# Designing a minibinder around an exposed glycine

A glycine in a helix leaves a flat spot where a side chain would normally stand. One lay at the center of the modelled binding site on this target, a winged helix-turn-helix protein from Halobacteria.

The target sequence, possibly one domain of the protein: MSSGPRPVSLTLTAQDRSDLEAVTRRATSSQRDGFRARIVLLAAEGYNNTEIATELSCTRKTVRKWRGRFAETGRAGLADAARPGCPPTYDDSVRALITAIACELPSKRNLPLSRLSITDVHMVAVTEIDHCPSPSTIAAWLKQAAIKPWTCTSWKRPRDPEFAQKAAPVLDLYNGTWNDKDLTERDVIICADEKTAIKARARHRSPPGPGTSMRVEHEYERHGGCTYQAALNASTGEVYGRCVTRNTRANFERLVEEVMSHPICSAADRVFWILDNGSAHHPNTFTWWLKKQYDNVEVLHLPKGGSWLNQIELYFAVLTRKALTGGSFASVVELMHQIAGFEVLWNAVPEPFEWTYTTKDLEKLLERHPTIE

The starting minibinder, 67 residues long: MSKYYDLEELKEYGDKIREWVEKNPNMTPEQKKMFYKLYKAMQRAIMSGDEDDFEEFKEMLEELLKT

This is the structural model for those sequences.
């Protein structure tokens, strides 16, 4: 333990300690900022580099890096890109956020990140929630609430008169059946959509000049935006995406060509495409084109108000939370690069979303909200 | 000053991770700990674009692949 020189002690001002503790507790703090703040807080408590590395599951080299940068330049040494985000607004119930944490991470598929114990959920929740509930409270809440892919926001009854008719075959596919028959490993489910109007924002930062102090401005410069067209293989969790500056049918057709060229799709008995009715894939012409290009395709269009049925939306939520929120992007190219990098991270350990909502659950929901003319 | 990582190189590393996971469906507790550290290092490197974070990620990947 105590071989070599003793670590440099860190002394925190009361303000620094308060600010660092706030970063570690905020729901809106990036994981990077929370991690760096924890290193400094543990160092200030007298833990050595080995103890900190063990506690935070990182290398001693990483601990030395951030401890040393704080010792040299204070909190500025921890900032490399983005400032800490705005103070978190606690506008949802703690219970809903904990359920979202449990749903958003990759499911329990024998990977450390996809196998969350109650302790793991609590560890994440402590970093994101002020006054976080106990692990036993979290366990009780998750046991009582069915984990549902949709959020706890107000649900309005969909106006599509064919909602149940259009939703049922999609829900059946997610639960492994088509026309009352089990799917096989040669059946593929592709959920696709676009995430539009993704904006490149850069945090303003002025270098110090003679006689001026460095002030980090809270202003954002807007540098344009992009559209991310993406498809999720619901069985594997793999995502295929394209960032484009124009959300066109031609660009969406290129996404389809890329997906269908993969051996799992080209060799499949059936590839089920789950799509909304957006302009880039409107049912009249796009469905015809897709079925003309590929003889093993079935196309299912979601009902109006049924975007929550599209599993690609779950991936877009994860992308937004983990890669886009709190980010600083000086250009659209930088934004597109970050999206592509996150896609690589996701596909390194792809994991299907755990979908448990059934046609029977939908029937019960619609009984509570009867049809209105 | 923007720090970009090479996406093609990152894809190669992602492929190595995916292949390793497929060959190790029943990770030992030590492999799970190493994998968690690796995933977090990859996430940090991607989000920061910092060359030091990327080097840490590569070092952890090399160690994982030996198992």
């Amino acid at each position: 333990m105590s071989s070599g020189p003793r670590p440099v002690s860190l002394t925190l001002t009361a303000q620094d300690r308060s600010d660092l503790e706030a970063v570690t507790r905020r729901a809106t703090s990036s994981q990077r900022d929370g991690f760096r703040a924890r290193i400094v807080l543990l160092a200030a408590e007298g833990y050595n580099n080995t103890e900190i590395a063990t506690e935070l599951s990182c290398t001693r080299k990483t601990v030395r890096k951030w401890r040393g940068r704080f010792a040299e330049t204070g909190r500025a040494g921890l900032a490399d890109a983005a400032r800490p985000g705005c103070p978190p607004t606690y506008d949802d119930s703690v219970r809903a956020l904990i359920t979202a944490i449990a749903c958003e991470l990759p499911s329990k598929r024998n990977l450390p990140l996809s196998r969350l114990s109650i302790t793991d959920v609590h560890m994440v929740a402590v970093t994101e929630i002020d006054h976080c509930p106990s692990p036993s409270t979290i366990a009780a809440w998750l046991k009582q609430a069915a984990i549902k892919p949709w959020t706890c926001t107000s649900w309005k009854r969909p106006r599509d008169p064919e909602f149940a008719q259009k939703a049922a075959p999609v829900l059946d596919l997610y639960n492994g059946t088509w026309n009352d028959k089990d799917l096989t490993e040669r059946d593929v489910i592709i959920c696709a959509d676009e995430k539009t109007a993704i904006k490149a924002r850069a945090r303003h930062r002025s270098p110090p000049g003679p006689g001026t102090s460095m002030r980090v401005e809270h202003e954002y410069e807007r540098h344009g935006g992009c559209t991310y067209q993406a498809a999720l293989n619901a069985s594997t969790g793999e995502v295929y995406g394209r960032c484009v500056t124009r959300n066109t049918r031609a660009n969406f057709e290129r996404l389809v060509e890329e997906v269908m060229s993969h051996p799992i799709c080209s060799a499949a008995d059936r590839v089920f495409w789950i799509l909304d009715n957006g302009s880039a894939h409107h049912p009249n012409t796009f469905t015809w084109w897709l079925k003309k290009q590929y003889d093993n395709v079935e196309v299912l269009h979601l009902p109006k108000g049924g975007s929550w049925l599209n599993q690609i939306e779950l991936y877009f939520a994860v992308l937004t939370r983990k890669a886009l929120t709190g980010g600083s992007f000086a250009s659209v190219v930088e934004l597109m690069h970050q999206i592509a990098g996150f896609e690589v991270l996701w596909n390194a350990v792809p994991e299907p979303f755990e979908w448990t909502y059934t046609t029977k659950d939908l029937e019960k929901l619609l009984e509570r909200h009867p049809t209105i003319e | 000053m923007s720090k970009y990582y090479d996406l093609e190189e990152l894809k190669e590393y992602g492929d190595k991770i995916r292949e390793w996971v497929e060959k190790n469906p029943n990770m030992t507790p030590e492999q799970k700990k190493m994998f968690y550290k690796l995933y977090k290092a990859m996430q940090r490197a991607i989000m920061s674009g910092d060359e030091d974070d990327f080097e840490e990620f590569k070092e952890m990947l090399e160690e994982l692949l030996k198992t």

The glycine was target G341, with H337, V344 and L345 on the same helix. The binder covered this surface with its opening loop and first two helices, while its third helix reached the target's N-terminal region. A script made each mutant from the best design so far, called the reference. All effects on binding described here came from structure prediction, as did the structures, and none was measured at the bench.

## The hydrophobic face and the third helix

The first mutant, F35N in binder helix 2, was predicted to bind more weakly. The phenylalanine had rested against target P112 and V349, whereas the asparagine found no lasting partner. A small polar amide was probably a poor cover for this nonpolar patch.

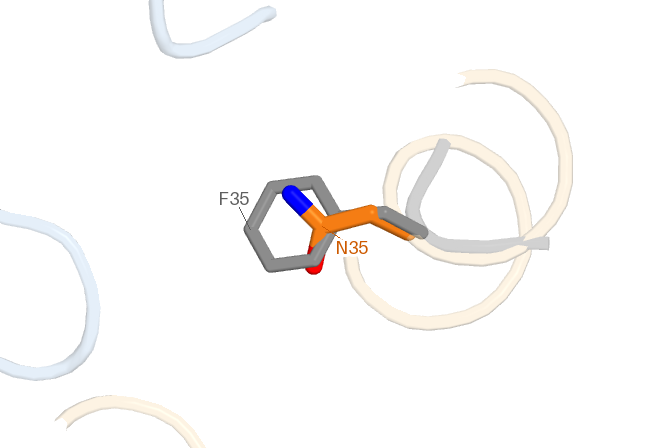
F35N, with the old binder laid onto the new pose, the old side chain gray and the new one orange; target residues, blue in other close-ups, were too distant to draw. Each close-up shows one of several predicted models, with close polar atoms joined by dashes; the text follows the consensus of the predictions, so the two can differ.

With M47L/D53N, the modelled interaction got much weaker. Binder M47, in helix 2, had touched target A323, and D53, in helix 3, had formed a salt bridge with target K65. The mutant could not be placed reliably on the target. Either the branched leucine or the lost charge might have been responsible.

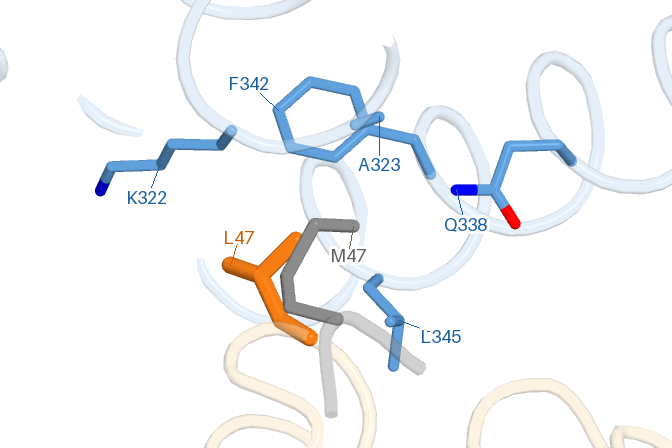
M47L among target K322, A323, Q338, F342 and L345.

L10Y, in binder helix 1, also weakened predicted binding sharply. Leucine had fitted against target G341 and V344, but tyrosine only grazed V344. The binder shifted, and its Y5 lost a backbone hydrogen bond to target H337. The shallow space over the glycine seemed unable to accommodate the larger ring.

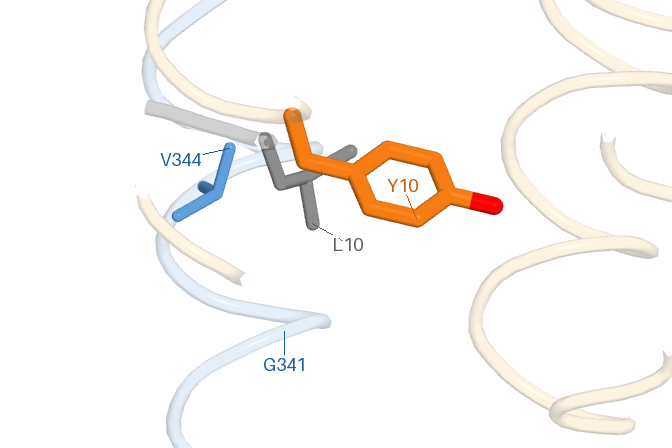
L10Y beside target G341 and V344.

A pair of changes in binder helix 3, D53E/M60I, gave a mutant expected to bind far more weakly. D53 had paired with target K65, and M60 had leaned on target C58. Glutamate kept the negative charge and isoleucine stayed nonpolar, yet no dependable binding mode emerged. Side-chain length or shape may have mattered at either position.

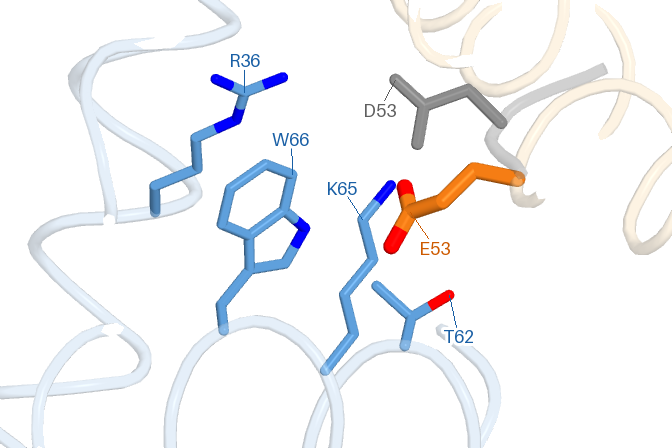
D53E laid onto the earlier pose, with target R36, T62, K65 and W66.

## The polar middle of helix 2

R44H left predicted binding about the same, and the starting design remained the reference. The binder's arginine had lain against the target's F35. Histidine merely brushed target A27 in a shifted pose, which suggested that the original contact was dispensable.

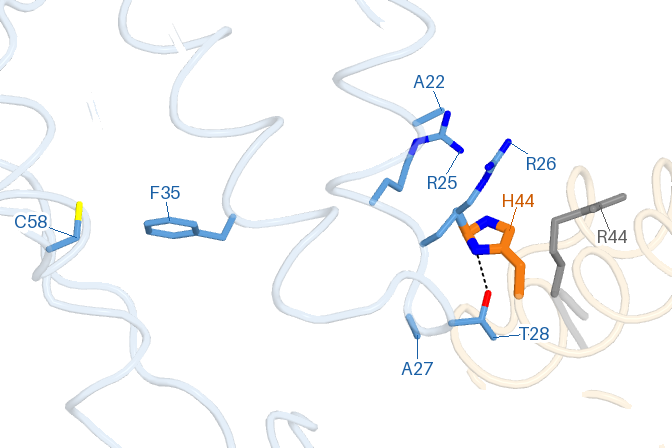
R44H with nearby target residues, including A27, F35 and C58.

At the same binder position, R44Q made the modelled interaction far weaker. Where arginine had met target F35, glutamine left no trustworthy pose to inspect. Losing the positive charge was an incomplete explanation, because histidine is also mostly neutral and had been tolerated.

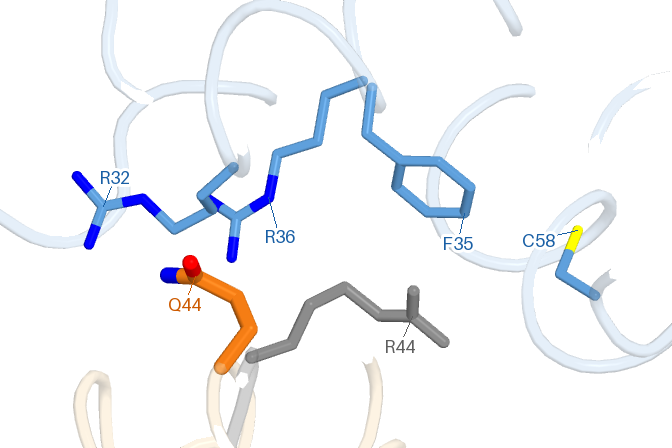
R44Q laid onto the earlier pose, with target R32, F35, R36 and C58.

The Q43E mutant was predicted to bind more tightly and became the reference. The binder's glutamine had made a hydrogen bond to target Q31. Glutamate instead formed a salt bridge with target K322 while keeping the contact with L345, and binder M42 gained a contact with target A348. The two side chains are almost the same shape, so the change added charge without adding bulk. The new attraction apparently outweighed any repulsion from nearby target E104.

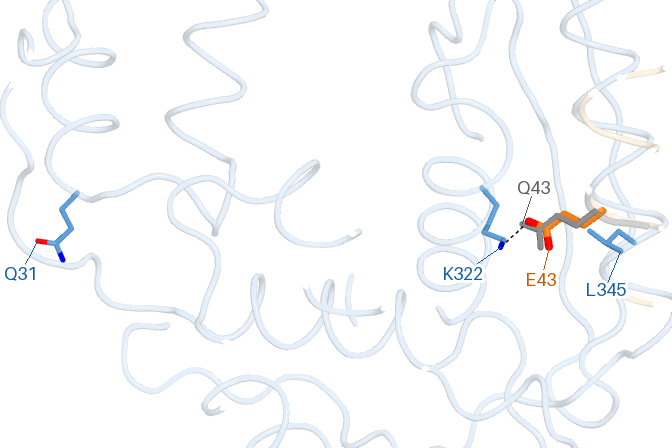
Q43E with target Q31, K322 and L345.

## The opening loop and the flanks of helix 2

Adding Y5F, in the binder's opening loop, weakened the modelled interaction. In the reference, the tyrosine simply lay against target H337. Phenylalanine kept that contact, made a backbone hydrogen bond to H337 and also reached G341. Farther away, binder Y36 picked up target V124, while binder Y39 lost target V349. These mixed effects did not clearly explain the cost of removing the hydroxyl.

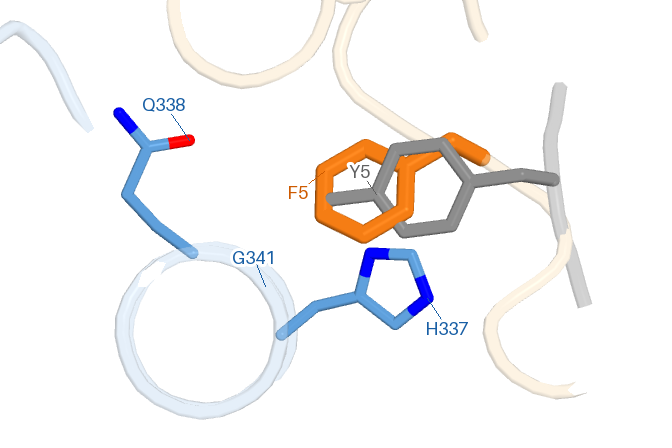
Y5F next to target H337, Q338 and G341.

With Y4L/F35L, the modelled interaction got stronger, and both changes joined Q43E in the reference. In the binder's loop, Y4 had lacked a stable contact in the previous reference, whereas L4 settled against target H337. In helix 2, binder F35 had been touching target L113 and V349, and L35 sat against P112 instead. Unlike the earlier asparagine, leucine kept this position nonpolar. Neither change was tested alone, so the credit could not be assigned.

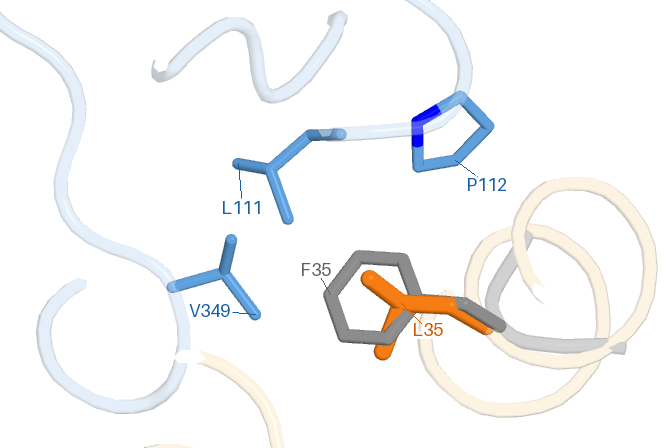
F35L with target L111, P112 and V349, the old binder laid onto the new pose.

M47N made little difference to predicted binding and was not kept. The binder's methionine had nestled against target A323 and F342. Asparagine instead made hydrogen bonds to target Q338 and the backbone of K322. The pose moved, parting binder Y5 from target G341 and binder Y36 from target L113. The polar gains may have roughly offset the lost packing.

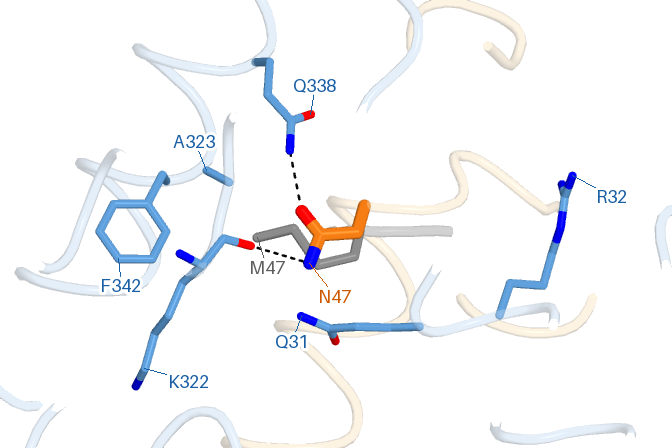
M47N with surrounding target residues, including K322, A323, Q338 and F342.

## Helix 1 and the rim of the interface

On the updated reference, L10Y was again predicted to bind much more weakly. Binder L10 had still been covering target G341 and V344, and this time the mutant had no convincing placement. The same outcome in two backgrounds supported the idea that tyrosine was too bulky here.

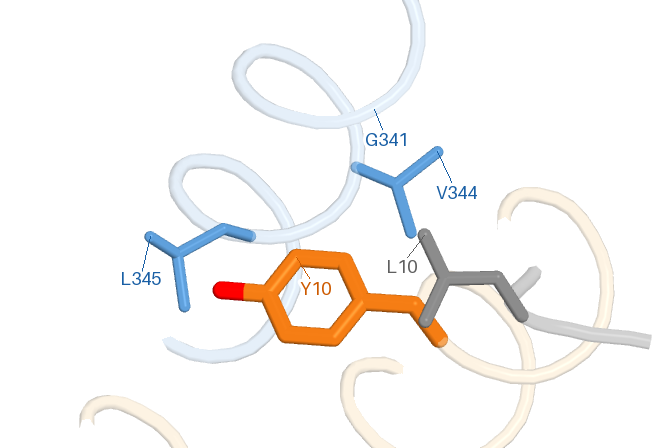
L10Y laid onto the earlier pose, with target G341, V344 and L345.

D53N/E56R, in binder helix 3, caused a large drop in predicted binding. Neither acidic residue had a steady target partner in the reference, and the mutant's pose was uncertain, so contacts offered no explanation. The more positive helix might have been repelled by the basic target stretch containing R60 and K65.

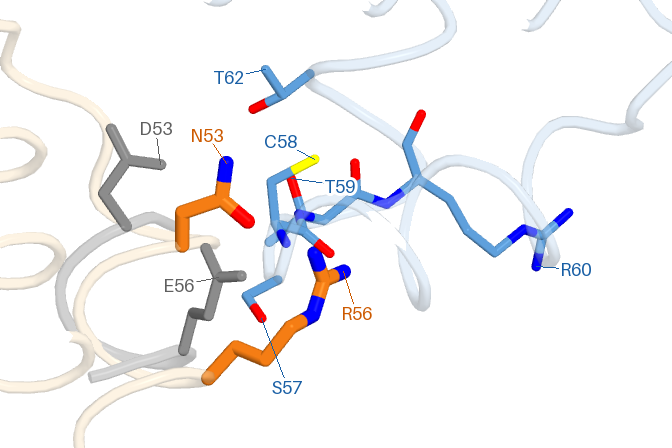
E56R and D53N laid onto the earlier pose, with target S57, C58, T59, R60 and T62.

The modelled interaction became far weaker with V21D, near the end of binder helix 1. Valine had made only glancing contact with target L111, and the mutant could not be positioned with confidence. A charge beside that leucine may have been costly, or aspartate, a poor helix former, may have unsettled the binder itself.

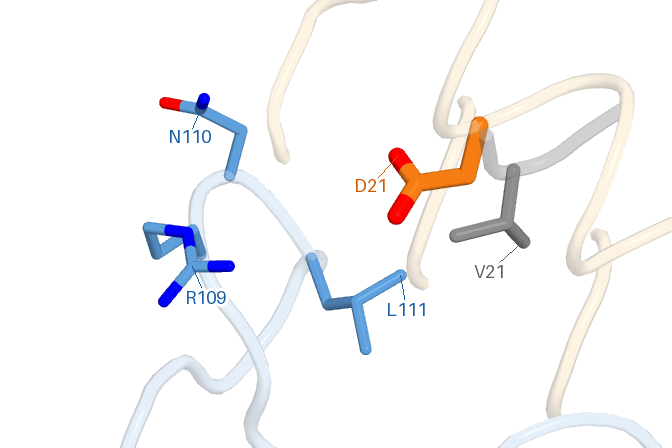
V21D laid onto the earlier pose, with target R109, N110 and L111.

L10I/E56M, spanning binder helices 1 and 3, was expected to bind much more weakly. L10 had sat on target G341 and V344, while E56 had no persistent contact, and the new contacts were too uncertain to read. Isoleucine branches closer to the backbone than leucine and might have fitted poorly, but E56M could also have caused the loss.

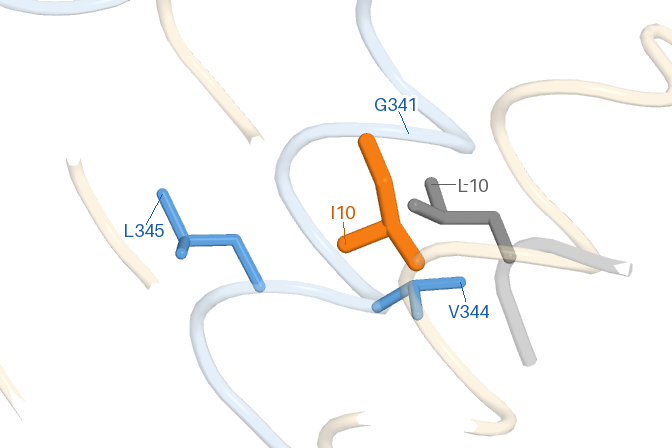
L10I laid onto the earlier pose, with target G341, V344 and L345.

R44V, in binder helix 2, greatly weakened predicted binding. The arginine had no consistent target contact in this reference, and the mutant gave no reliable pose, leaving the result unexplained at the interface. Across the three replacements tried, neither charge nor size alone accounted for the tolerance of histidine.

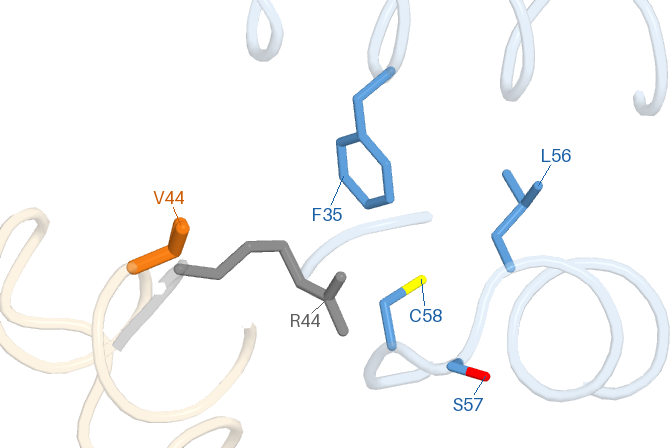
R44V laid onto the earlier pose, with target F35, L56, S57 and C58.

## What the surface around G341 wants

The best design carried Y4L/F35L/Q43E. It had a confidently modelled interface and was predicted to bind far more tightly than the start.

Its sequence: MSKLYDLEELKEYGDKIREWVEKNPNMTPEQKKMLYKLYKAMERAIMSGDEDDFEEFKEMLEELLKT

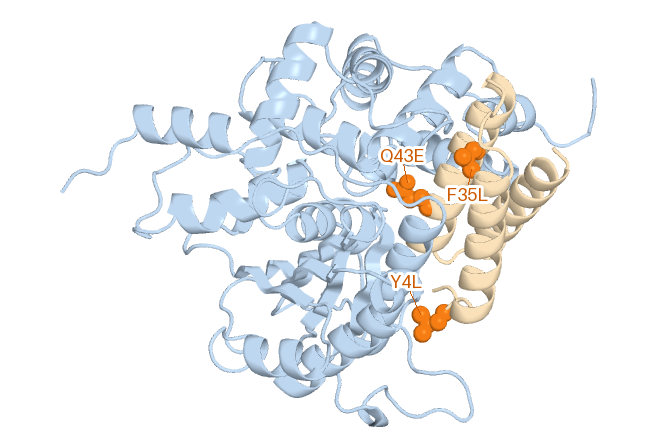
The final complex, with the target pale blue, the binder pale orange and the side chains that differ from the start as orange spheres.

The predictions favored a close nonpolar cover over the target helix bearing H337, G341, V344 and L345. Binder L4, Y5, L7, L10, Y39, M42 and I46 supplied it, with tyrosine preferred to phenylalanine at position 5 and leucine strongly preferred to tyrosine at 10. Near target P112, they favored a hydrophobic residue at binder position 35, with leucine doing best when accompanied by L4.

Around that core, the predictions favored glutamate at binder position 43, opposite target K322. Binder R18, never varied, paired with target E238. Position 47 accepted either methionine's packing or asparagine's hydrogen bonds.

The binder changes to avoid, by these predictions, were a bulky ring at 10, aspartate at 21, asparagine at 35, and glutamine or valine at 44. Keeping D53 and E56 also looked prudent, although they were only altered in double mutants. Even positions with little modelled contact were not necessarily free to change.